Fitting an antibody to a bacterial DUF4325 protein

How can one binding surface accommodate charged side chains, greasy leucines and bare backbone? This site on a bacterial DUF4325 domain-containing protein offers all three, with a helical region rich in lysine and arginine beside a glycine-rich loop. The binder is an antibody Fv. Every structure here is computed, and every verdict on binding comes from a prediction rather than a measurement.

Target: MKSKTIIIANDYTDTPAGRYKTDGSYSGERFREEFLYPALQDNDEVNVDLNGALGFGSSFLEEAFGGLIREKGMPLADIKGKLKIVSSRALYNKRIWSYLEKAQAEKSKVW

Starting antibody: VH: QVQLVQSGAEVKKPGASVKVSCKAFGYTSTSDTMHWVRQAPGQGLEWVGWILDDPDGTNYAQKFQGRVTMTRDTSISTAYMELSRLRSDDTAVYYCARENDDLSNLYIWGQGTMVTVSS VL: DIQMTQSPSSVSASVGDRVTIACRASESINKALNWYQQRPGKAPQLLIYAASKLHSGVPSRFSGSGSGTDFTLTINSLQPEDFATYYCQQYDEEPMTFGGGTKLEIK

A model of the two together, with the target as the first chain:
């Protein structure tokens, strides 16, 4: 089993903010494109550690994670089989999986 | 500006329940985290838990598990905290506080609601 | 659970003095520490976040420092409005926990 850990605060930024690359240097879109999606393609398990950052806004999290389905076309089942969220704050786990579920639901409305 | 206004003081007997409301004025976000924090007379601050508007979710300190229920009505921008099986050591001021999700701090607090539990 | 220990529990000082308040976490919380000011009969107010960053509108006589387990709040040149109780709070993990408070009284 090939496994990778991304520690956002160390590997990316401890001040994540914004949805799109045009919003700033450390957006959710950039994190998805440069770190998260490549790791999911190359590994059997990806651990994303949110500890150590100042905080994570809804736009950042929805773009980074919901965008895996919306923009990259990954099925939710594949994401569930690979992605682990490491956070000592329960709210981030709840938000991330809710965004993934919502993105899958919206995609399923298109025939 | 953004403001949190809480319901008025309550006097309860042991074994009863209390429901405190917290109404938000001047903001439109539905994804904010609302915290509840209490302070017994002459004592420090104690975290009770939080409620999310979107997605639905709660998290309670272990001490309050099974006795606290947090709910919300987004149509009137109001959060609620209900505490059951009240004891005299539940006597406290109960605060609601809004988290800045980007910065993980409690930057707006309600004025507090005094709950007195006495026989 | 992460326990937060504040010291001293109270301090007497005069206007113009410099005061330092300590906060210790029972395990490393990196920089995940906030400071609040509570005046008598009022709700707490955010003062400092991320150990050292001043909240909007907070005077520069307030400063915070520390990382890991040991943190300090410093108030330079105390003003009459600074006589209050100060609380540290960690947000590294749930349950969120507060220090026991430090009451700053006029001498």
């Amino acid at each position: 089993m090939k496994s990778k850990t991304i520690i956002i605060a160390n590997d990316y930024t401890d001040t994540p903010a914004g949805r799109y690359k045009t919003d700033g240097s450390y957006s959710g879109e950039r994190f998805r494109e440069e770190f998260l999606y490549p790791a999911l393609q190359d590994n059997d398990e990806v651990n994303v550690d949110l500890n150590g950052a100042l905080g994570f806004g809804s736009s950042f999290l929805e773009e980074a994670f919901g965008g895996l389905i919306r923009e990259k076309g990954m099925p939710l089942a594949d994401i569930k089989g690979k992605l682990k969220i490491v956070s000592s704050r329960a709210l981030y786990n709840k938000r991330i999986w809710s965004y993934l579920e919502k993105a899958q639901a919206e995609k399923s409305k298109v025939w | 500006q953004v403001q949190l206004v809480q319901s008025g003081a309550e006097v309860k007997k042991p074994g009863a329940s209390v429901k405190v409301s917290c109404k938000a004025f001047g903001y439109t976000s539905t994804s904010d985290t609302m915290h509840w924090v209490r302070q017994a007379p002459g004592q420090g601050l104690e975290w009770v838990g939080w409620i999310l508007d979107d997605p639905d979710g709660t998290n309670y300190a272990q001490k309050f598990q099974g006795r606290v229920t947090m709910t919300r009505d987004t149509s009137i921008s109001t959060a609620y905290m209900e505490l059951s099986r009240l004891r005299s050591d539940d006597t406290a001021v109960y605060y609601c506080a809004r988290e800045n999700d980007d910065l993980s701090n409690l930057y707006i607090w309600g004025q507090g609601t005094m709950v007195t539990v006495s026989s | 659970d992460i326990q937060m220990t504040q010291s001293p529990s109270s301090v007497s000082a005069s206007v113009g003095d410099r005061v330092t308040i300590a906060c210790r976490a029972s395990e490393s919380i990196n920089k995940a520490l906030n400071w609040y000011q509570q005046r008598p009969g009022k709700a707490p107010q955010l003062l400092i976040y991320a150990a050292s960053k001043l909240h909007s509108g907070v005077p520069s006589r307030f400063s915070g420092s520390g990382s890991g387990t040991d943190f300090t709040l410093t108030i330079n040149s105390l003003q009459p409005e600074d006589f209050a109780t100060y609380y540290c709070q960690q947000y590294d993990e749930e349950p969120m926990t507060f220090g026991g408070g430090t009451k700053l009284e006029i001498k």

Antibody residues are marked HC (heavy chain) or LC (light chain) and numbered sequentially along each chain. Unmarked residues belong to the target. At the start, HC E99 and LC E94 form salt bridges with R89, HC D101 pairs with R95, and HC W50 and HC L52 rest against the helix around L91. Each step mutates the template, the best design so far.

Step 1. What does LC N30Y do in CDR-L1?

Prediction: The mutation is tolerated, with no clear change in modelled affinity. The asparagine only grazes G52, whereas the larger tyrosine lies against it. Elsewhere, LC M96 loses its packing with R89. The template stays as it is.

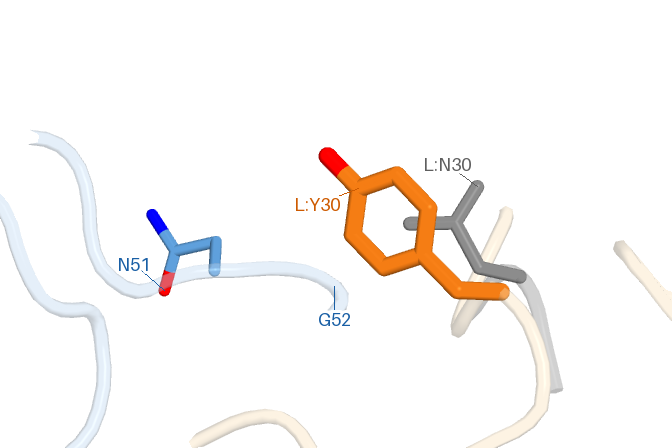
LC N30Y near target N51 and G52, with the old side chain gray, the new one orange and target residues blue. Dashes in these pictures mark polar contacts in a single prediction; some don't hold up in repeat predictions, and the text doesn't count them.

Step 2. What follows when HC D102E lengthens an acid in CDR-H3?

Prediction: Computed affinity is higher, and this becomes the template. The aspartate residue hydrogen-bonds to the backbone of G55 and G57, while glutamate only brushes that loop, A17 and G18. Neighbouring HC L103 gains contact with L54, but the contacts do not clearly explain the improvement.

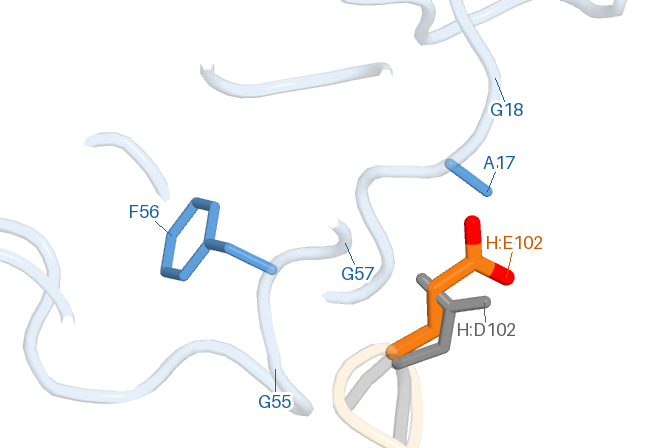
HC D102E beside target A17, G18 and G55 to G57.

Step 3. How does HC W50R/L52H/D101S fare?

Prediction: The set is very damaging, and no reliable complex is modelled. In the template, HC W50 and HC L52 cover the helix around L91 and K94, and HC D101 pairs with R95. Losing hydrophobic cover and an acid while adding arginine plausibly suits this basic helix poorly. None is kept.

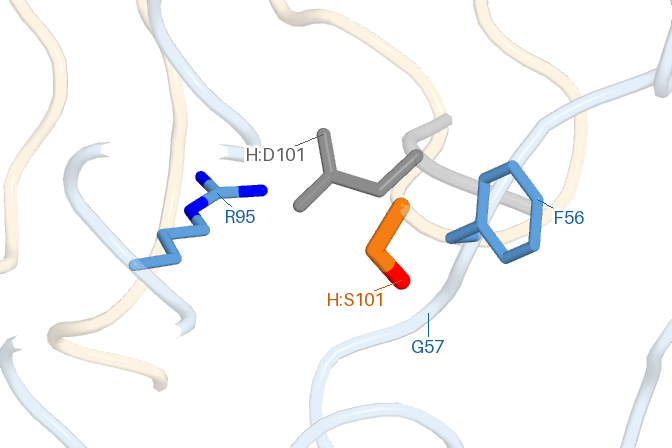
HC D101S laid onto the earlier pose, near target F56, G57 and R95.

Step 4. What comes of combining HC E99I with LC A50V?

Prediction: The modelled interaction gets much weaker, so the template stands. Isoleucine touches G55 but cannot replace the glutamate's salt bridge to R89. Valine meets D14, where alanine had skimmed L54. The antibody also shifts, losing two hydrogen bonds to R95. The missing charge pair is a likely cause, though neither mutation is tested alone.

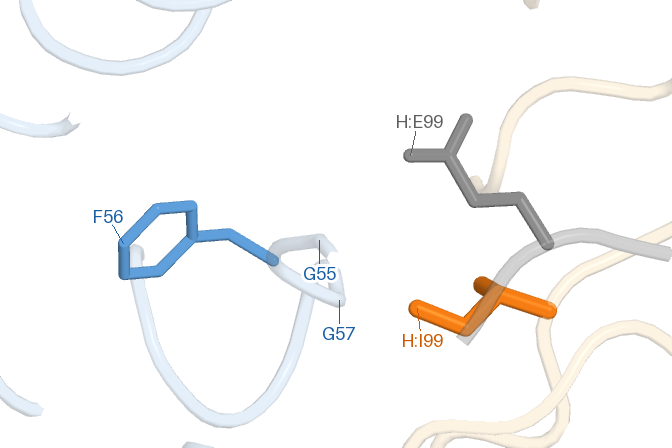
HC E99I near target G55 to G57, with the old binder laid onto the new pose.

Step 5. What if two acids change length, through HC E102D and LC D92E?

Prediction: Expected affinity is lower, and the pair is dropped. HC D102 regains its hydrogen bond to the G57 backbone, but LC E92 loses the backbone bond that aspartate made to S88 and keeps only glancing contacts. Undoing step 2 may account for some of the decline.

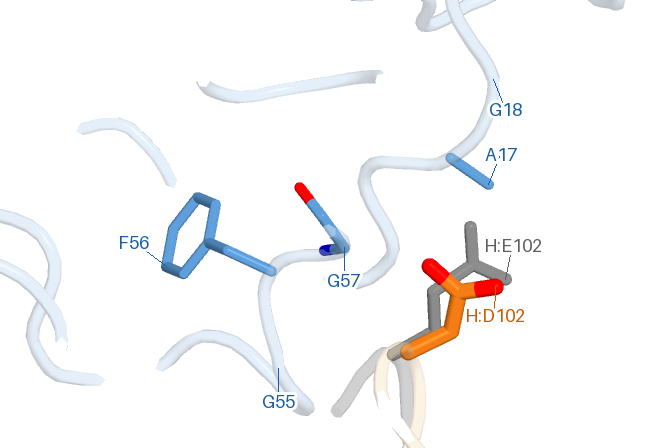
HC E102D beside target A17, G18 and G55 to G57.

Step 6. What is the effect of HC T33V/P55E?

Prediction: The pair is advantageous in the model and joins the template. Valine trades threonine's hydrogen bond to R95 for nonpolar contact with L91. Where proline simply leaned on the helix, glutamate hydrogen-bonds to S98 and forms a salt bridge with K102, still touching K94. The HC D56 backbone also gains a bond to K94. Either mutation could supply the benefit.

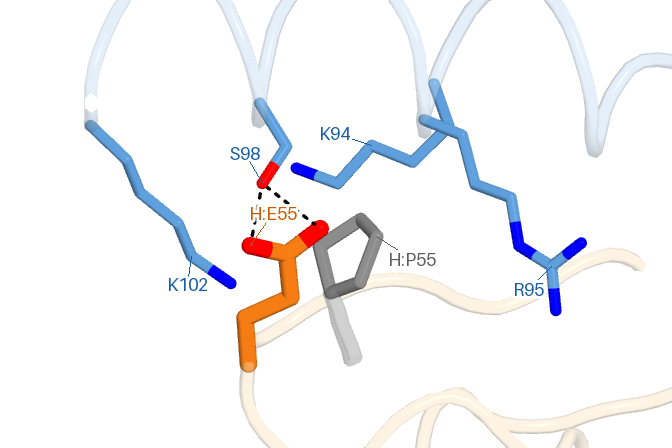
HC P55E with target K94, R95, S98 and K102.

Step 7. How does LC N30Y behave on this template?

Prediction: The modelled interaction gets stronger, and tyrosine is carried forward. Here the asparagine hydrogen-bonds to D14 and the G52 backbone. Tyrosine retains a bond to D14 and adds packing against D14 and L54. Since the same mutation made no clear difference in step 1, its value seems to depend on the surrounding interface.

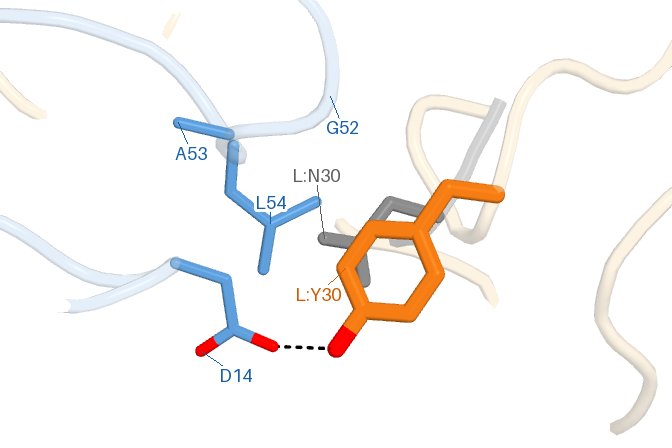
LC N30Y among target D14, G52, A53 and L54.

Step 8. What happens with HC L103F plus LC E94D?

Prediction: Computed affinity is far lower, and both are discarded. Phenylalanine reaches L54, where the leucine had no lasting contact. The shorter LC D94 keeps the salt bridge to R89 but gives up close packing and hydrogen bonds to the backbone of S88, A90 and L91.

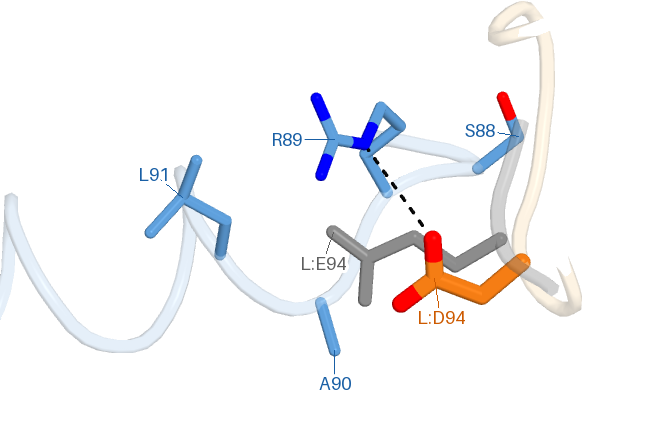
LC E94D in the double mutant, beside target S88 to L91.

Step 9. And what does LC E94D do alone?

Prediction: It is strongly damaging to modelled binding, so glutamate stays. Again the R89 salt bridge survives while the bonds to S88, A90 and L91 disappear. Charge alone is apparently insufficient: glutamate's extra methylene probably lets the carboxylate reach the backbone at the start of the helix.

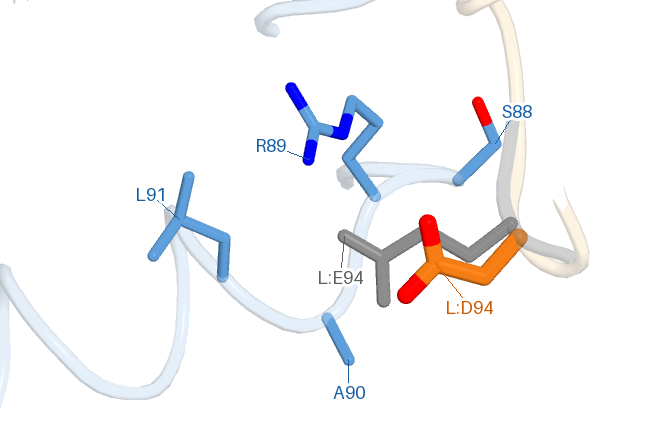
LC E94D alone, beside target S88 to L91.

Step 10. Where does HC E55T lead?

Prediction: The modelled interaction weakens, leaving the template unchanged. Threonine touches S98 but replaces neither glutamate's hydrogen bond there nor its salt bridge to K102. A short, neutral side chain appears less suited to this part of the helix.

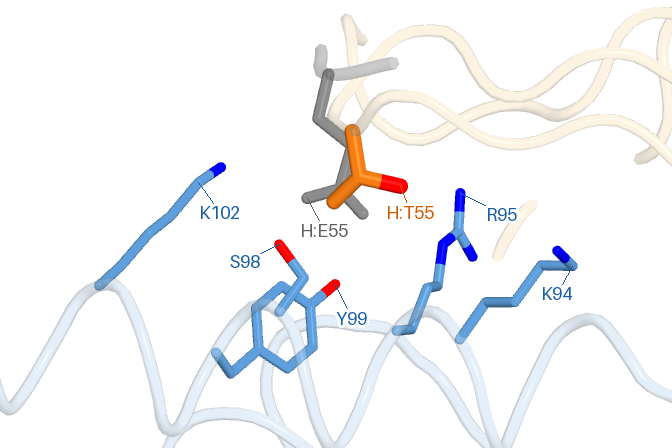
HC E55T facing target K94, R95, S98, Y99 and K102.

Step 11. What results from HC S31A together with LC A50R/M96F?

Prediction: Expected affinity is higher, and all three enter the template. HC A31 gives up serine's hydrogen bond to S58 but keeps its backbone bond to R95. LC R50 lies against L54, as alanine did, and LC K31 now joins it. LC F96 presses on R89, which methionine scarcely reached. Aromatic rings often pair well with arginine, but the gain belongs to the trio.

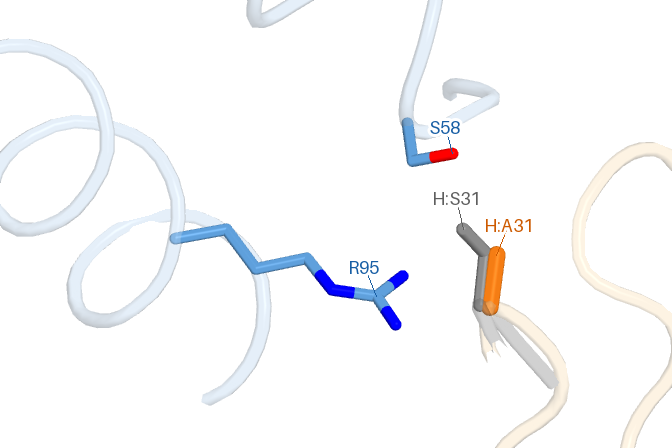
HC S31A next to target S58 and R95.

Step 12. How does the interface respond to HC E99K with LC F96Y?

Prediction: The pair is severely damaging, yields no dependable model of the complex, and is rejected. Both original residues contact R89, one by a salt bridge and one by packing. Lysine would put a positive charge beside that arginine, a plausible source of repulsion, although the added tyrosine hydroxyl may also matter.

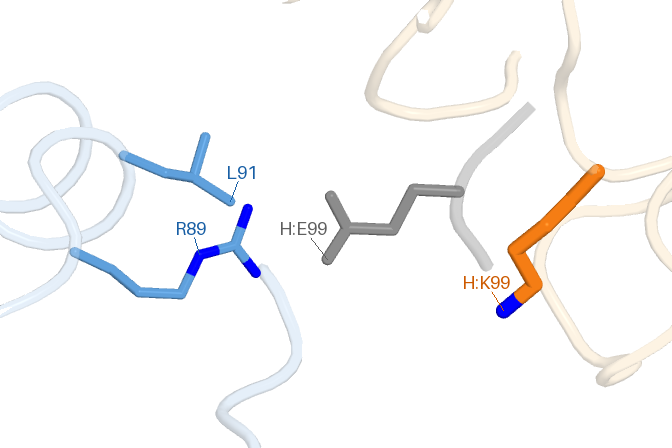
HC E99K laid onto the earlier pose, near target R89 and L91.

Step 13. What about HC D101Y/S104R with LC A32Y?

Prediction: Computed affinity falls sharply, with no trustworthy placement of the antibody, and the template holds. HC D101 had bonded to S58 and R95, HC S104 to Y92, and LC A32 had sat at the edge of L54. Three bulkier residues may crowd the site, and an acidic partner for R95 is gone.

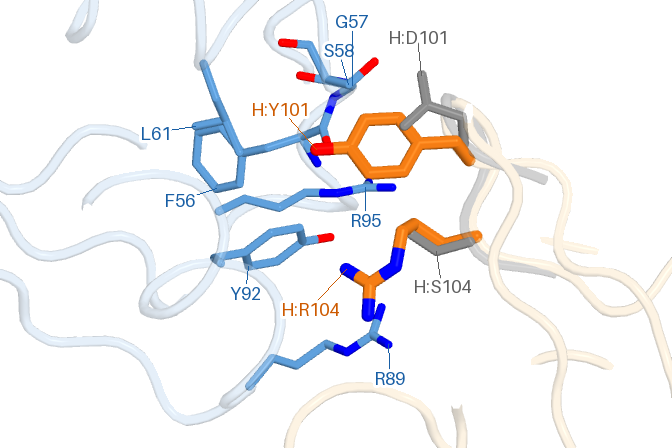
HC D101Y/S104R laid onto the earlier pose, with target residues including S58, R89, Y92 and R95.

Step 14. What do HC D56Y/D101A and LC E94L do together?

Prediction: They are highly damaging in the model and are left behind. No convincing bound arrangement emerges, so the new contacts are unknown. The original residues engage K94, S58, R95 and the stretch from S88 to L91. Removing three acids probably costs both charge pairing and hydrogen bonds.

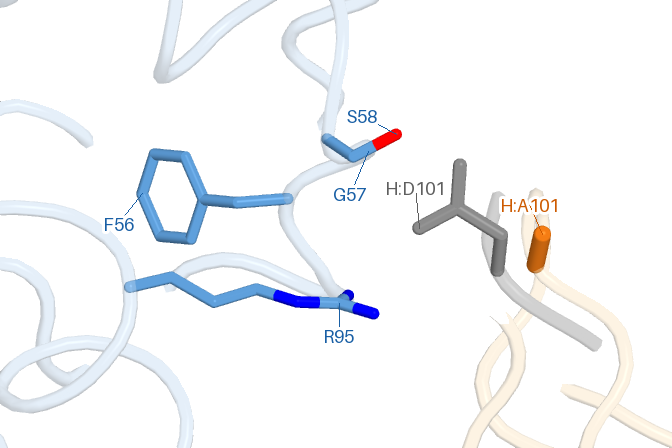
HC D101A laid onto the earlier pose, near target F56 to S58 and R95.

Step 15. What does the single mutation HC D101R bring?

Prediction: The modelled interaction gets far weaker, and aspartate is retained. Arginine bonds to the F56 backbone and lies along S58, L91, Y92 and R95, but it puts a positive charge beside R95 in place of a salt bridge. HC D54 and HC E55 now pair with R95 without rescuing the design. This suggests that charge matters more here than added packing.

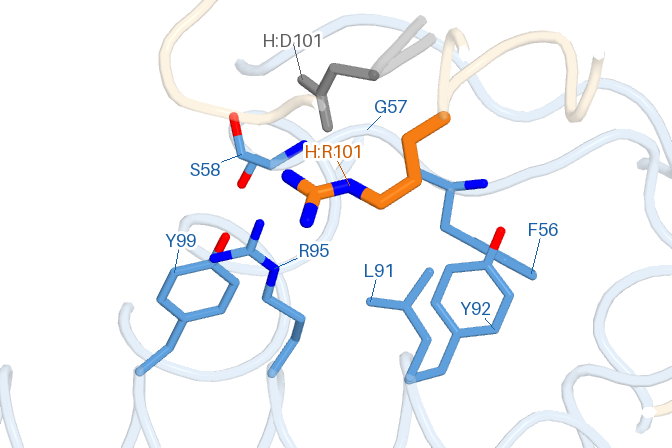
HC D101R among target F56, S58, L91, Y92 and R95.

Step 16. How does HC N59G play out in CDR-H2?

Prediction: Expected affinity is lower, so asparagine remains. It only just reaches A90, and glycine makes no consistent contact. Elsewhere, LC E94 loses its salt bridge to R89 and HC L52 leaves K94. The asparagine may support its neighbours, or glycine may loosen the backbone.

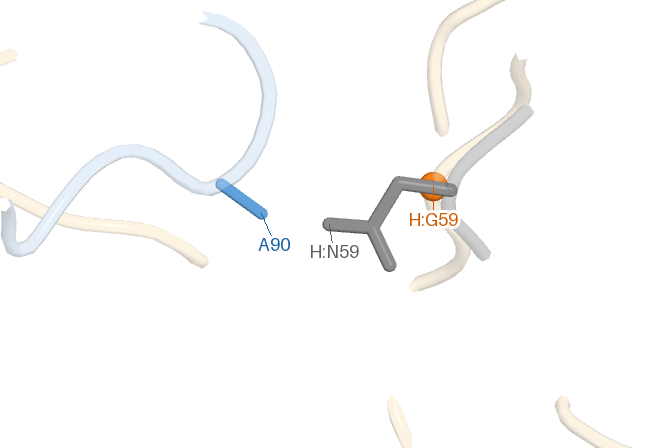
HC N59G near target A90.

Step 17. What changes with LC E93Q?

Prediction: The mutation is tolerated, leaving computed affinity about level, and is not adopted. Glutamine rests on S88 just as glutamate does, so this contact seems not to need a charge.

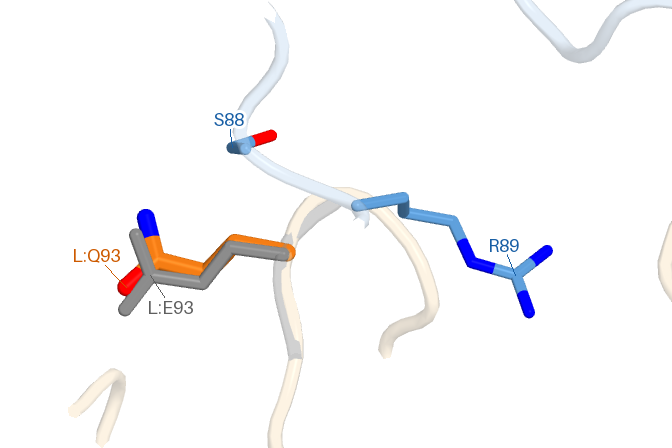
LC E93Q beside target S88 and R89.

Step 18. What is the outcome of HC E55T with LC R50A?

Prediction: Modelled affinity is much lower, and neither is kept. Threonine loses the bonds to S98 and K102, while alanine still touches L54. The antibody shifts, separating HC A31 from R95, HC V33 from L91 and HC W50 from A90. The drop exceeds that in step 10, hinting at a role for LC R50, though the templates differ.

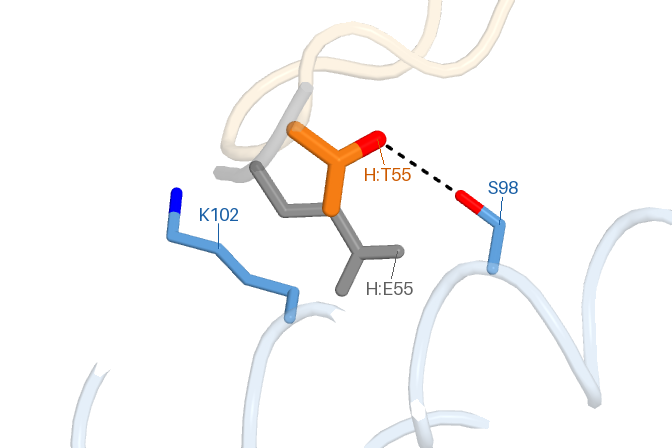
HC E55T near target S98 and K102, with the old binder laid onto the new pose.

The best design is the template from step 11, carrying HC S31A/T33V/P55E/D102E and LC N30Y/A50R/M96F. Its predicted affinity is far higher than that of the start, and its interface is modelled with confidence.

Final antibody: VH: QVQLVQSGAEVKKPGASVKVSCKAFGYTSTADVMHWVRQAPGQGLEWVGWILDDEDGTNYAQKFQGRVTMTRDTSISTAYMELSRLRSDDTAVYYCARENDELSNLYIWGQGTMVTVSS VL: DIQMTQSPSSVSASVGDRVTIACRASESIYKALNWYQQRPGKAPQLLIYRASKLHSGVPSRFSGSGSGTDFTLTINSLQPEDFATYYCQQYDEEPFTFGGGTKLEIK

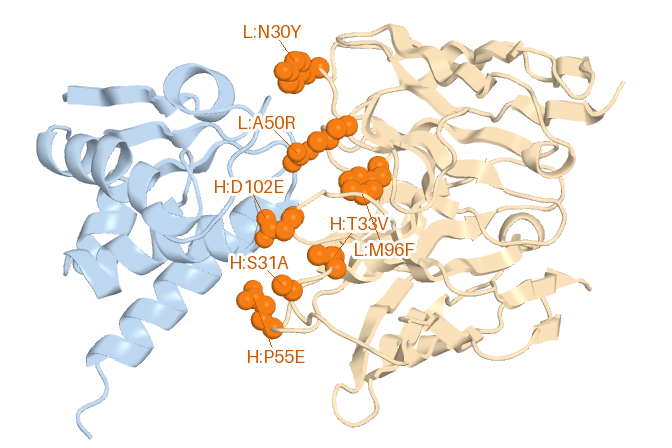
The final complex, with the target pale blue, the binder pale orange and side chains that differ from the start as orange spheres.

Against this target, the predictions favor precisely placed acids: HC E99 and LC E94 at R89, HC D101 at R95 and S58, and HC E55 at S98 and K102. Length counts as well as charge at LC 94, where glutamate reaches target backbone that aspartate misses. Glutamate is also preferred at HC 102, for unclear reasons, whereas LC 93 accepts a neutral amide.

Around these acids, the models favor nonpolar and aromatic packing, with HC V33 and HC W50 on L91, LC F96 on R89, and LC Y30 on D14 and L54. Of these, only the tyrosine is tested alone. The predictions argue against shortening LC E94, placing positive or nonpolar side chains at HC 99 or HC 101, exchanging HC E55 for threonine, and reducing HC N59 to glycine.